# Side-chain swaps in a minibinder against an invasion associated locus B family protein

Target, an invasion associated locus B family protein from Paracoccaceae: MTNTFLKNLGVLAVASCMSVSASAQTSNNLVNAKTDWSVFQENNKCWIVSAPKSIKITQNGKAVTANRSAILLFVTYDKSTGATGEVSFTSGYPLKANTPVKLQIGSSGYTLVPEGEWAWPASTSDDSKIRASMRRGATAVITGQSARGKTTTDTFSLSGFSAALDDAQKRCG

Starting binder: MDLEEMTPEEREEFIRQTDRNELQNILYQVLIKKGAFGILGFDEVKELVEEIMDAVFDSDDPEEKYELYKEILKQQ

Structure prediction before any mutation:
């Protein structure tokens, strides 16, 4: 009884969340979906976000498993803080300290500075270069490392990125 | 993937072989597209997703996993 009750609540929770999500598209937190990127706004802050299409974990060159939490790539505009398209990545695990996170877009390679589960470019100039590459590219591939010797490779689609970025910049730029 | 064309045995095997991170990632894709982050804060969405994933992957009943997949696909 208890397990069945909890499982039914789990399915109902997903359905309820998705129903509330549909209502959210008519609220102050405006949502636009641009293929694989979504746009959110709260007051003077806008962010666009995507989840990866492919995730891999390897150790010593072999595929391994490990649970991860949220894996998301963001670009944020915020008039109140002056954020002008700040790129950030959350890996779903603590990234190895002082170990650059690699971001590859086509032939262009970039590094992100890790802190906790997050990583971001070292400068606003790097943010600008990365956004330009993401407008032109098809995928963004992010490679991270754990302190325990695991390597993650997460592939994001850039389909809809330019449209989402334009929308966010128009609203909060 | 077309879950509607699978036999019950094929659905069970598909779900048994599904990686937890892959299902979780599909759930995030759907929730993002449907605007969950605009209603719930980031931490609240993470907690909700973890509860769903724990319930699905602690289940001995493959039909529960199938119903979750079906609901996720319906929202796409």
């Amino acid at each position: 009884m208890t397990n069945t009750f909890l499982k039914n609540l789990g399915v109902l929770a997903v359905a309820s969340c998705m129903s509330v999500s549909a209502s959210a598209q008519t609220s102050n937190n405006l949502v636009n979906a641009k293929t694989d990127w979504s746009v959110f706004q709260e007051n003077n802050k806008c962010w666009i976000v995507s989840a990866p299409k492919s995730i891999k974990i390897t150790q010593n060159g072999k595929a391994v498993t490990a649970n991860r939490s949220a894996i998301l790539l963001f670009v944020t505009y915020d008039k109140s803080t002056g954020a002008t398209g700040e790129v950030s990545f959350t890996s779903g695990y603590p990234l190895k300290a002082n170990t650059p996170v690699k971001l590859q877009i086509g032939s262009s390679g970039y590094t992100l500075v890790p802190e906790g589960e997050w990583a971001w470019p070292a400068s606003t100039s790097d943010d600008s270069k990365i956004r330009a590459s993401m407008r032109r590219g098809a995928t963004a591939v992010i490679t991270g490392q754990s302190a325990r010797g695991k390597t993650t490779t997460d592939t994001f689609s850039l389909s809809g990125f330019s449209a989402a970025l334009d929308d966010a910049q128009k609203r909060c730029g | 993937m077309d879950l509607e064309e699978m036999t019950p045995e094929e659905r069970e095997e598909f779900i048994r072989q599904t990686d937890r991170n892959e299902l979780q990632n599909i759930l995030y894709q759907v929730l993002i597209k449907k605007g969950a982050f605009g209603i719930l804060g980031f931490d609240e969405v993470k907690e909700l997703v973890e509860e769903i994933m724990d319930a699905v992957f602690d289940s001995d009943d493959p039909e529960e996993k199938y119903e979750l997949y079906k609901e996720i696909l319906k929202q796409q």

All structures and outcomes here were computed from models of the interface, and none was measured.

## 1. I32M, K33F, I72M

Predicted binding under these swaps was severely impaired. In the starting binder, Ile32 rested on target Val49, while Lys33 and Ile72 made only glancing contacts. The candidate could not be placed reliably, so its contacts offered no explanation. The starting design remained the template.

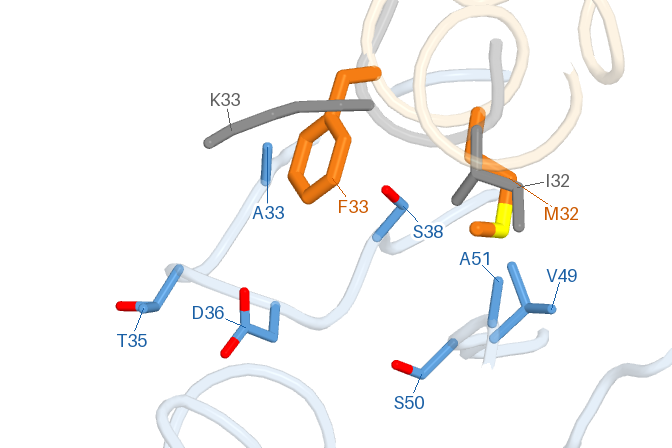
I32M and K33F near target Thr35, Ser38 and Val49, with old side chains gray, new ones orange and target residues blue. In every panel, a dashed line is a polar contact in that particular model; some don't hold up in repeat predictions, and the text doesn't count them.

## 2. Y28M, G35D, L48F

With these swaps built in, the binder was predicted to be a far looser partner. Its new Asp35 hydrogen-bonded to target Ser27 and the Leu30 backbone. However, binder position 28 traded target Ala70 for Leu72, and position 48 lost its hold on target Cys17. Poorer helix packing may have outweighed the new loop bonds, though no swap was isolated. The template was kept.

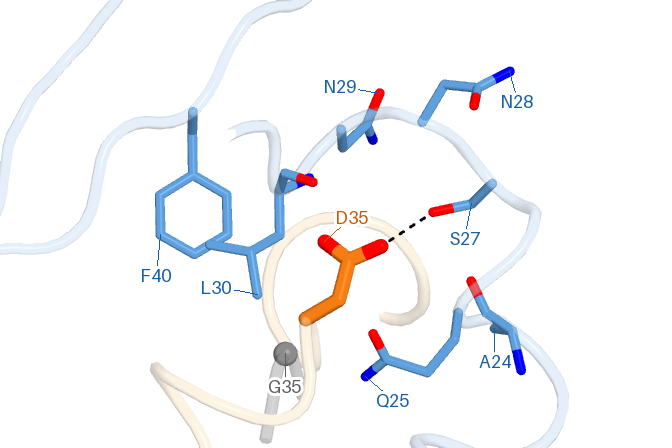
G35D beside target Ser27, Leu30 and Phe40.

## 3. Q29Y

Against the target, Q29Y made for a worse predicted binder and was dropped. Gln29, on the binder's second helix, had hydrogen-bonded to the backbone of target Pro52. Tyrosine bonded to target Asp36 and Lys53 instead, which apparently did not replace that backbone anchor.

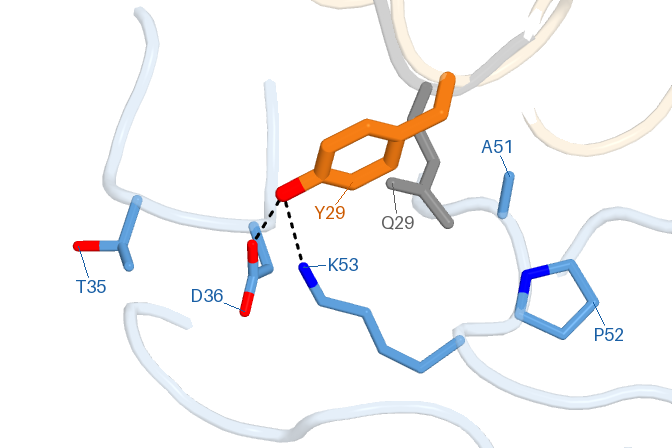
Q29Y among target Asp36, Pro52 and Lys53.

## 4. R20Q, Q29M, F42P

The short version for these swaps: much worse predicted binding, and no change of template. No dependable bound structure emerged. Binder Phe42, on the third helix, had nestled against target Ala70, Leu72 and Trp118. Proline would remove that ring and could distort the helix, while Met29 could not donate the side-chain hydrogen bond to target Pro52. Either might have contributed.

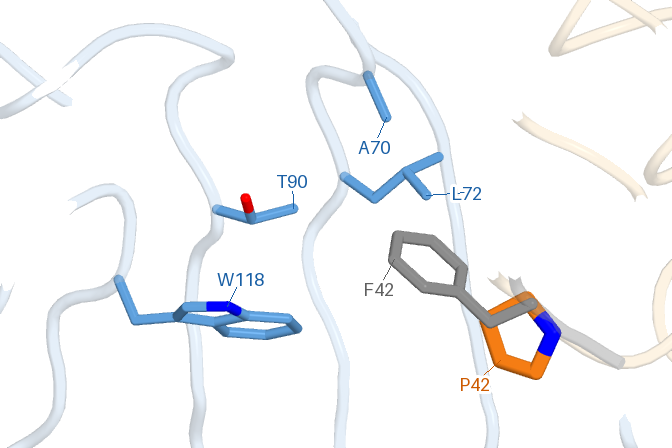
F42P facing target Ala70, Leu72 and Trp118.

## 5. V30L

In this binder, V30L reduced predicted binding and was set aside. Valine and leucine both lay against target Met18 from the second helix, while binder Glu71 lost contact with target Ala15. Extra hydrophobic bulk may have fitted poorly, but the contacts gave no clear cause.

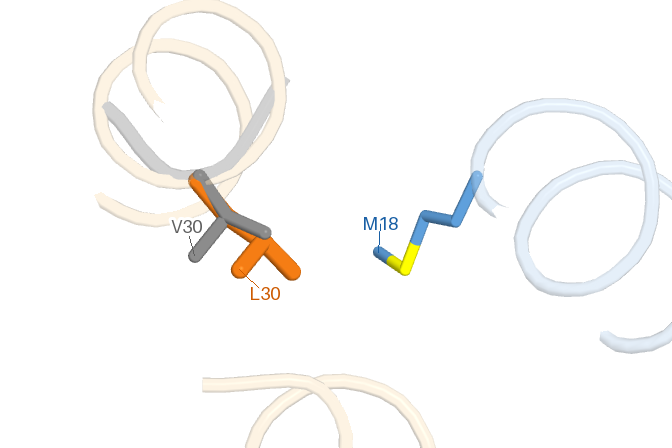
V30L next to target Met18.

## 6. K46R

Predicted binding under K46R was roughly preserved. Lys46, on the binder's third helix, had leaned on target Ala70, whereas arginine only grazed target Ser69. The positive charge remained, and binder Phe42 picked up target Thr90, perhaps offsetting the loss. The template kept lysine.

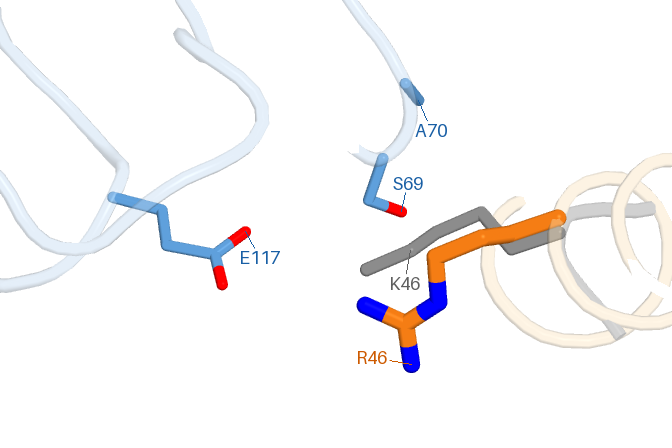
K46R near target Ser69, Ala70 and Glu117.

## 7. E22Y, F37Y, G38A

Given these swaps, the target was expected to find the binder a looser partner, and none was retained. Binder Tyr22 found no lasting contact, and Tyr37 preserved the packing against target Phe40 and Leu72. Binder Ala38 touched target Phe40 but lacked glycine's backbone hydrogen bond to target Asn29. Restricting a flexible loop glycine was one possible cause.

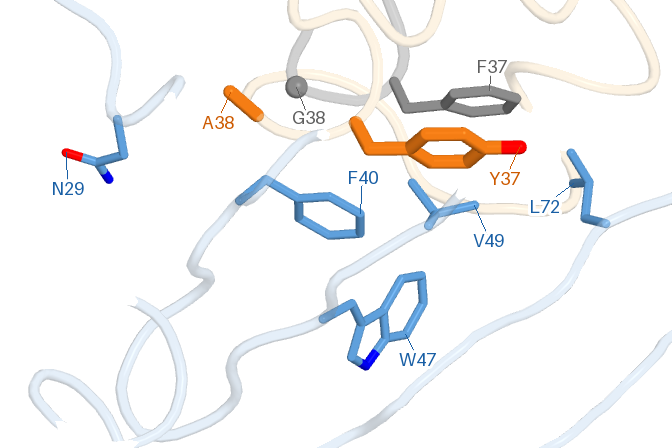
F37Y and G38A with target Asn29, Phe40 and Leu72.

## 8. L48E

Against the target, L48E made for an essentially unchanged binder in the prediction. The third helix gave up its contact with target Cys17, and the charged replacement merely brushed target Val11. The binder shifted, moving its Ile52 from target Val14 to Val11 and its Ile39 onto target Met18. This repacking may have compensated. The template stood.

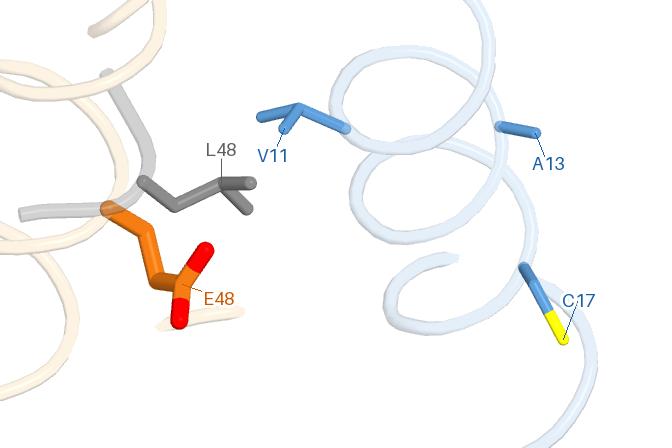
L48E alongside target Val11, Ala13 and Cys17.

## 9. Q24E

The short version for Q24E: little change in expected binding, so the template kept glutamine. Binder Gln24 had hydrogen-bonded from the second helix to the backbone of target Arg68 and Ser69. Glutamate, which lacks the amide donor, only skimmed that loop. The contacts did not explain why this cost so little.

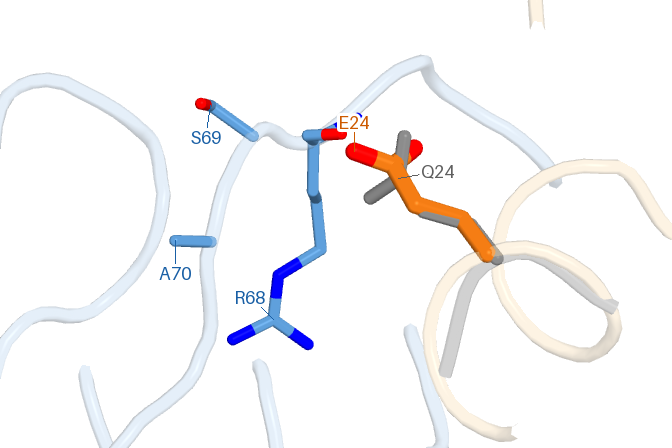
Q24E beside target Arg68, Ser69 and Ala70.

## 10. N25V, Q29K, E64L

In this binder, these swaps boosted predicted binding, and the candidate became the template. Binder Val25 gave up asparagine's hydrogen bond to the target Pro52 backbone but lay against both Pro52 and Ile55, a nonpolar surface suited to valine. Binder Lys29 kept its position's bond to that backbone and added packing against target Ala51. On the fourth helix, Leu64 touched target Lys7 as glutamate had. Better packing along the second helix was a plausible reason, though no single swap could be credited.

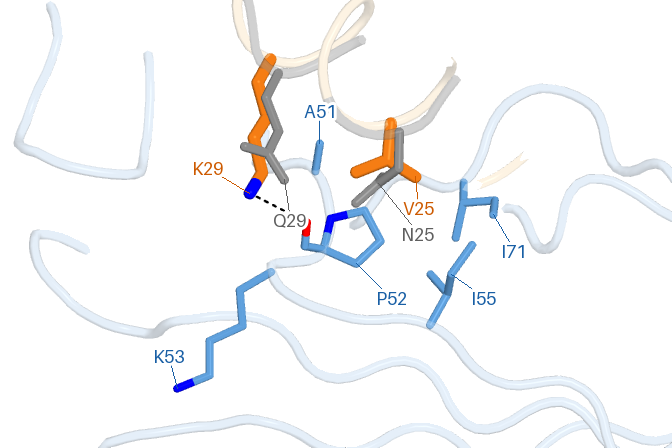
N25V and Q29K with target Ala51, Pro52 and Ile55.

## 11. E67H

Modelled binding under E67H was about level with the new template, which was kept. Neither side chain at this fourth-helix position engaged the target consistently, which probably explained the indifference to losing a negative charge.

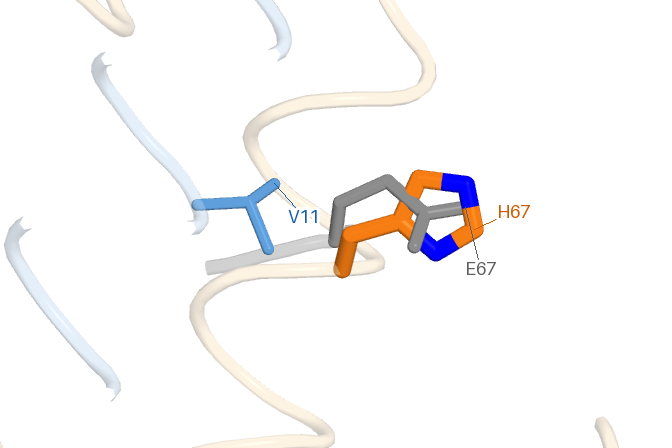
E67H shown with target Val11.

## 12. N21E, I32W, Q75V

With these swaps engineered in, the binder was predicted to be a much looser partner, and they were discarded. Binder Asn21 had hydrogen-bonded to the backbone of target Ala66 and Arg68, while Ile32 and Gln75 had met target Val49 and Met18, respectively. Losing an amide donor or crowding a target strand with tryptophan could have hurt, but without a trustworthy placement both remained guesses.

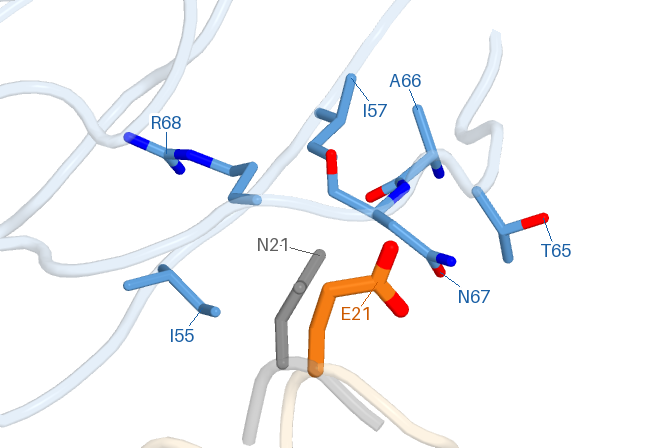
N21E, laid onto the template's pose, near target Ile55, Ala66 and Arg68.

## 13. A36I, G38S, L64E

Against the target, these swaps made for a comparable predicted binder, leaving the template as it was. Binder Ile36 stayed peripheral. Ser38 replaced the binder loop's hydrogen bond to target Asn29 with one to the Leu30 backbone, perhaps keeping the loop tethered. Restored binder Glu64 still touched target Lys7, hinting that leucine was dispensable there, although the accompanying swaps could have masked a cost.

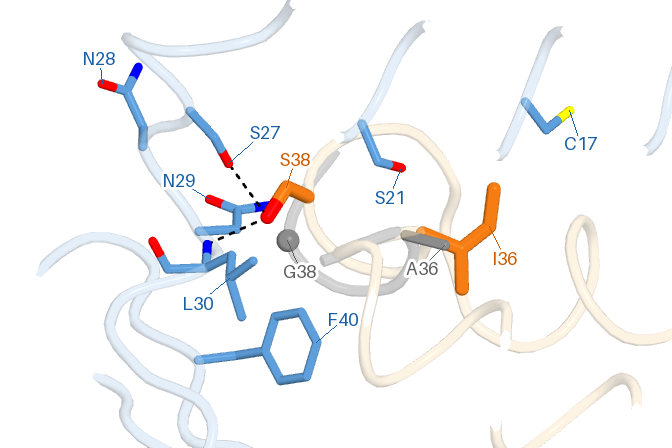
G38S and A36I near target Ser21, Asn29 and Leu30.

## 14. K29P

The short version for K29P: worse expected binding, so lysine stayed. Binder Pro29 still touched target Ala51 but could not hydrogen-bond to target Pro52, and binder Val25 lost that residue too. Proline may also have strained the helix. As with Q29Y, losing the backbone bond accompanied a poorer prediction.

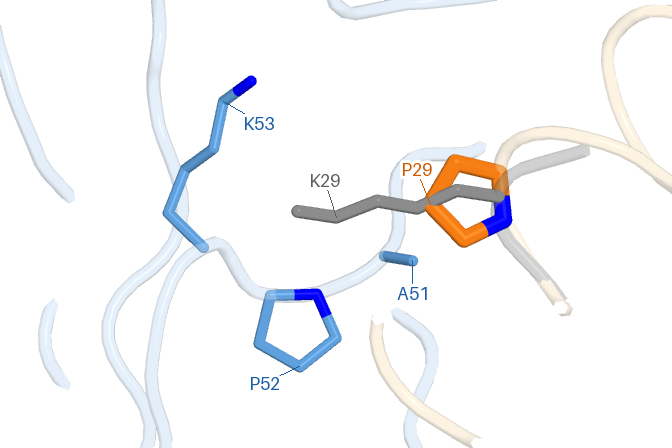
K29P beside target Ala51, Pro52 and Lys53.

## 15. V30N

In this binder, V30N boosted predicted binding and entered the template. Binder Asn30 made only faint contact with target Met18, and binder Ile39 lost target Val20 and Ala24, so the contacts did not account for the gain. Taken with V30L, the result suggested that a small polar side chain suited this position better than a hydrophobic one.

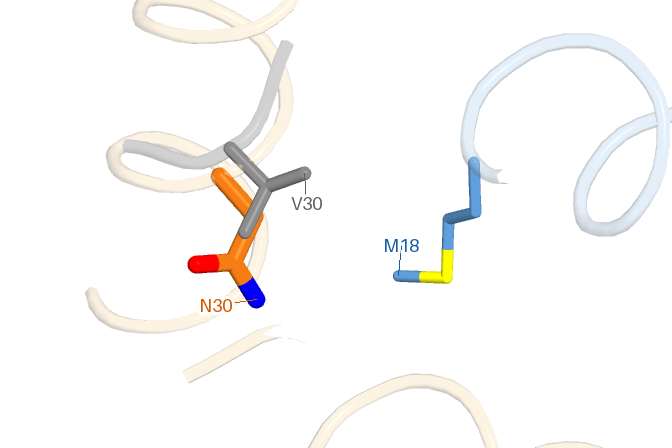
V30N next to target Met18.

## The resulting design

The best design carried N25V, Q29K, V30N and E64L, and was predicted to bind far better than the start, with a confidently modelled interface.

Final binder: MDLEEMTPEEREEFIRQTDRNELQVILYKNLIKKGAFGILGFDEVKELVEEIMDAVFDSDDPELKYELYKEILKQQ

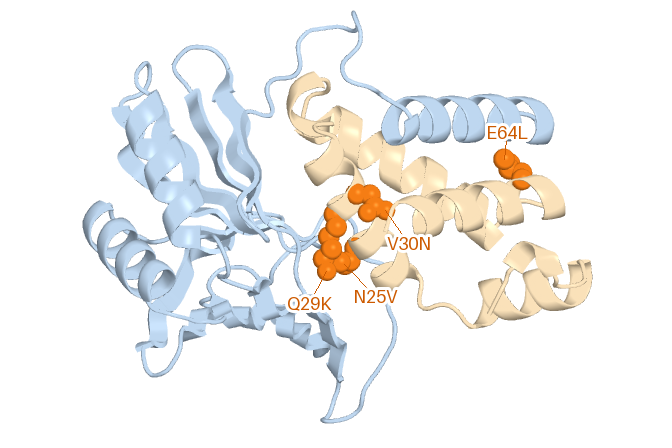
The whole final complex, with the target pale blue, the binder pale orange and side chains that differ from the start as orange spheres.

## What the predictions favored

The binder's second helix carried much of the interface. The predictions favored hydrogen-bond donors facing the target backbone, with Asn21 reaching target Ala66 and Arg68, and Lys29 reaching target Pro52. Nonpolar packing accompanied them: binder Val25 on target Pro52 and Ile55, Tyr28 on target Ala70 and Leu72, and Ile32 on target Phe40 and Val49. Beyond that helix, the binder's aromatic Phe37 and Phe42 covered a target patch including Phe40, Leu72, Phe74 and Trp118, while glycine or serine at binder position 38 kept a hydrogen bond to a target loop.

Binder position 30 did best with asparagine, and positions 24, 46, 48 and 67 each tolerated the single swap tried. The clearest choices to avoid were tyrosine or proline at 29 and leucine at 30. Replacing binder Asn21, Tyr28, Ile32 or Phe42 went with large predicted losses, but only in combined swaps, so the case for keeping each remained an inference.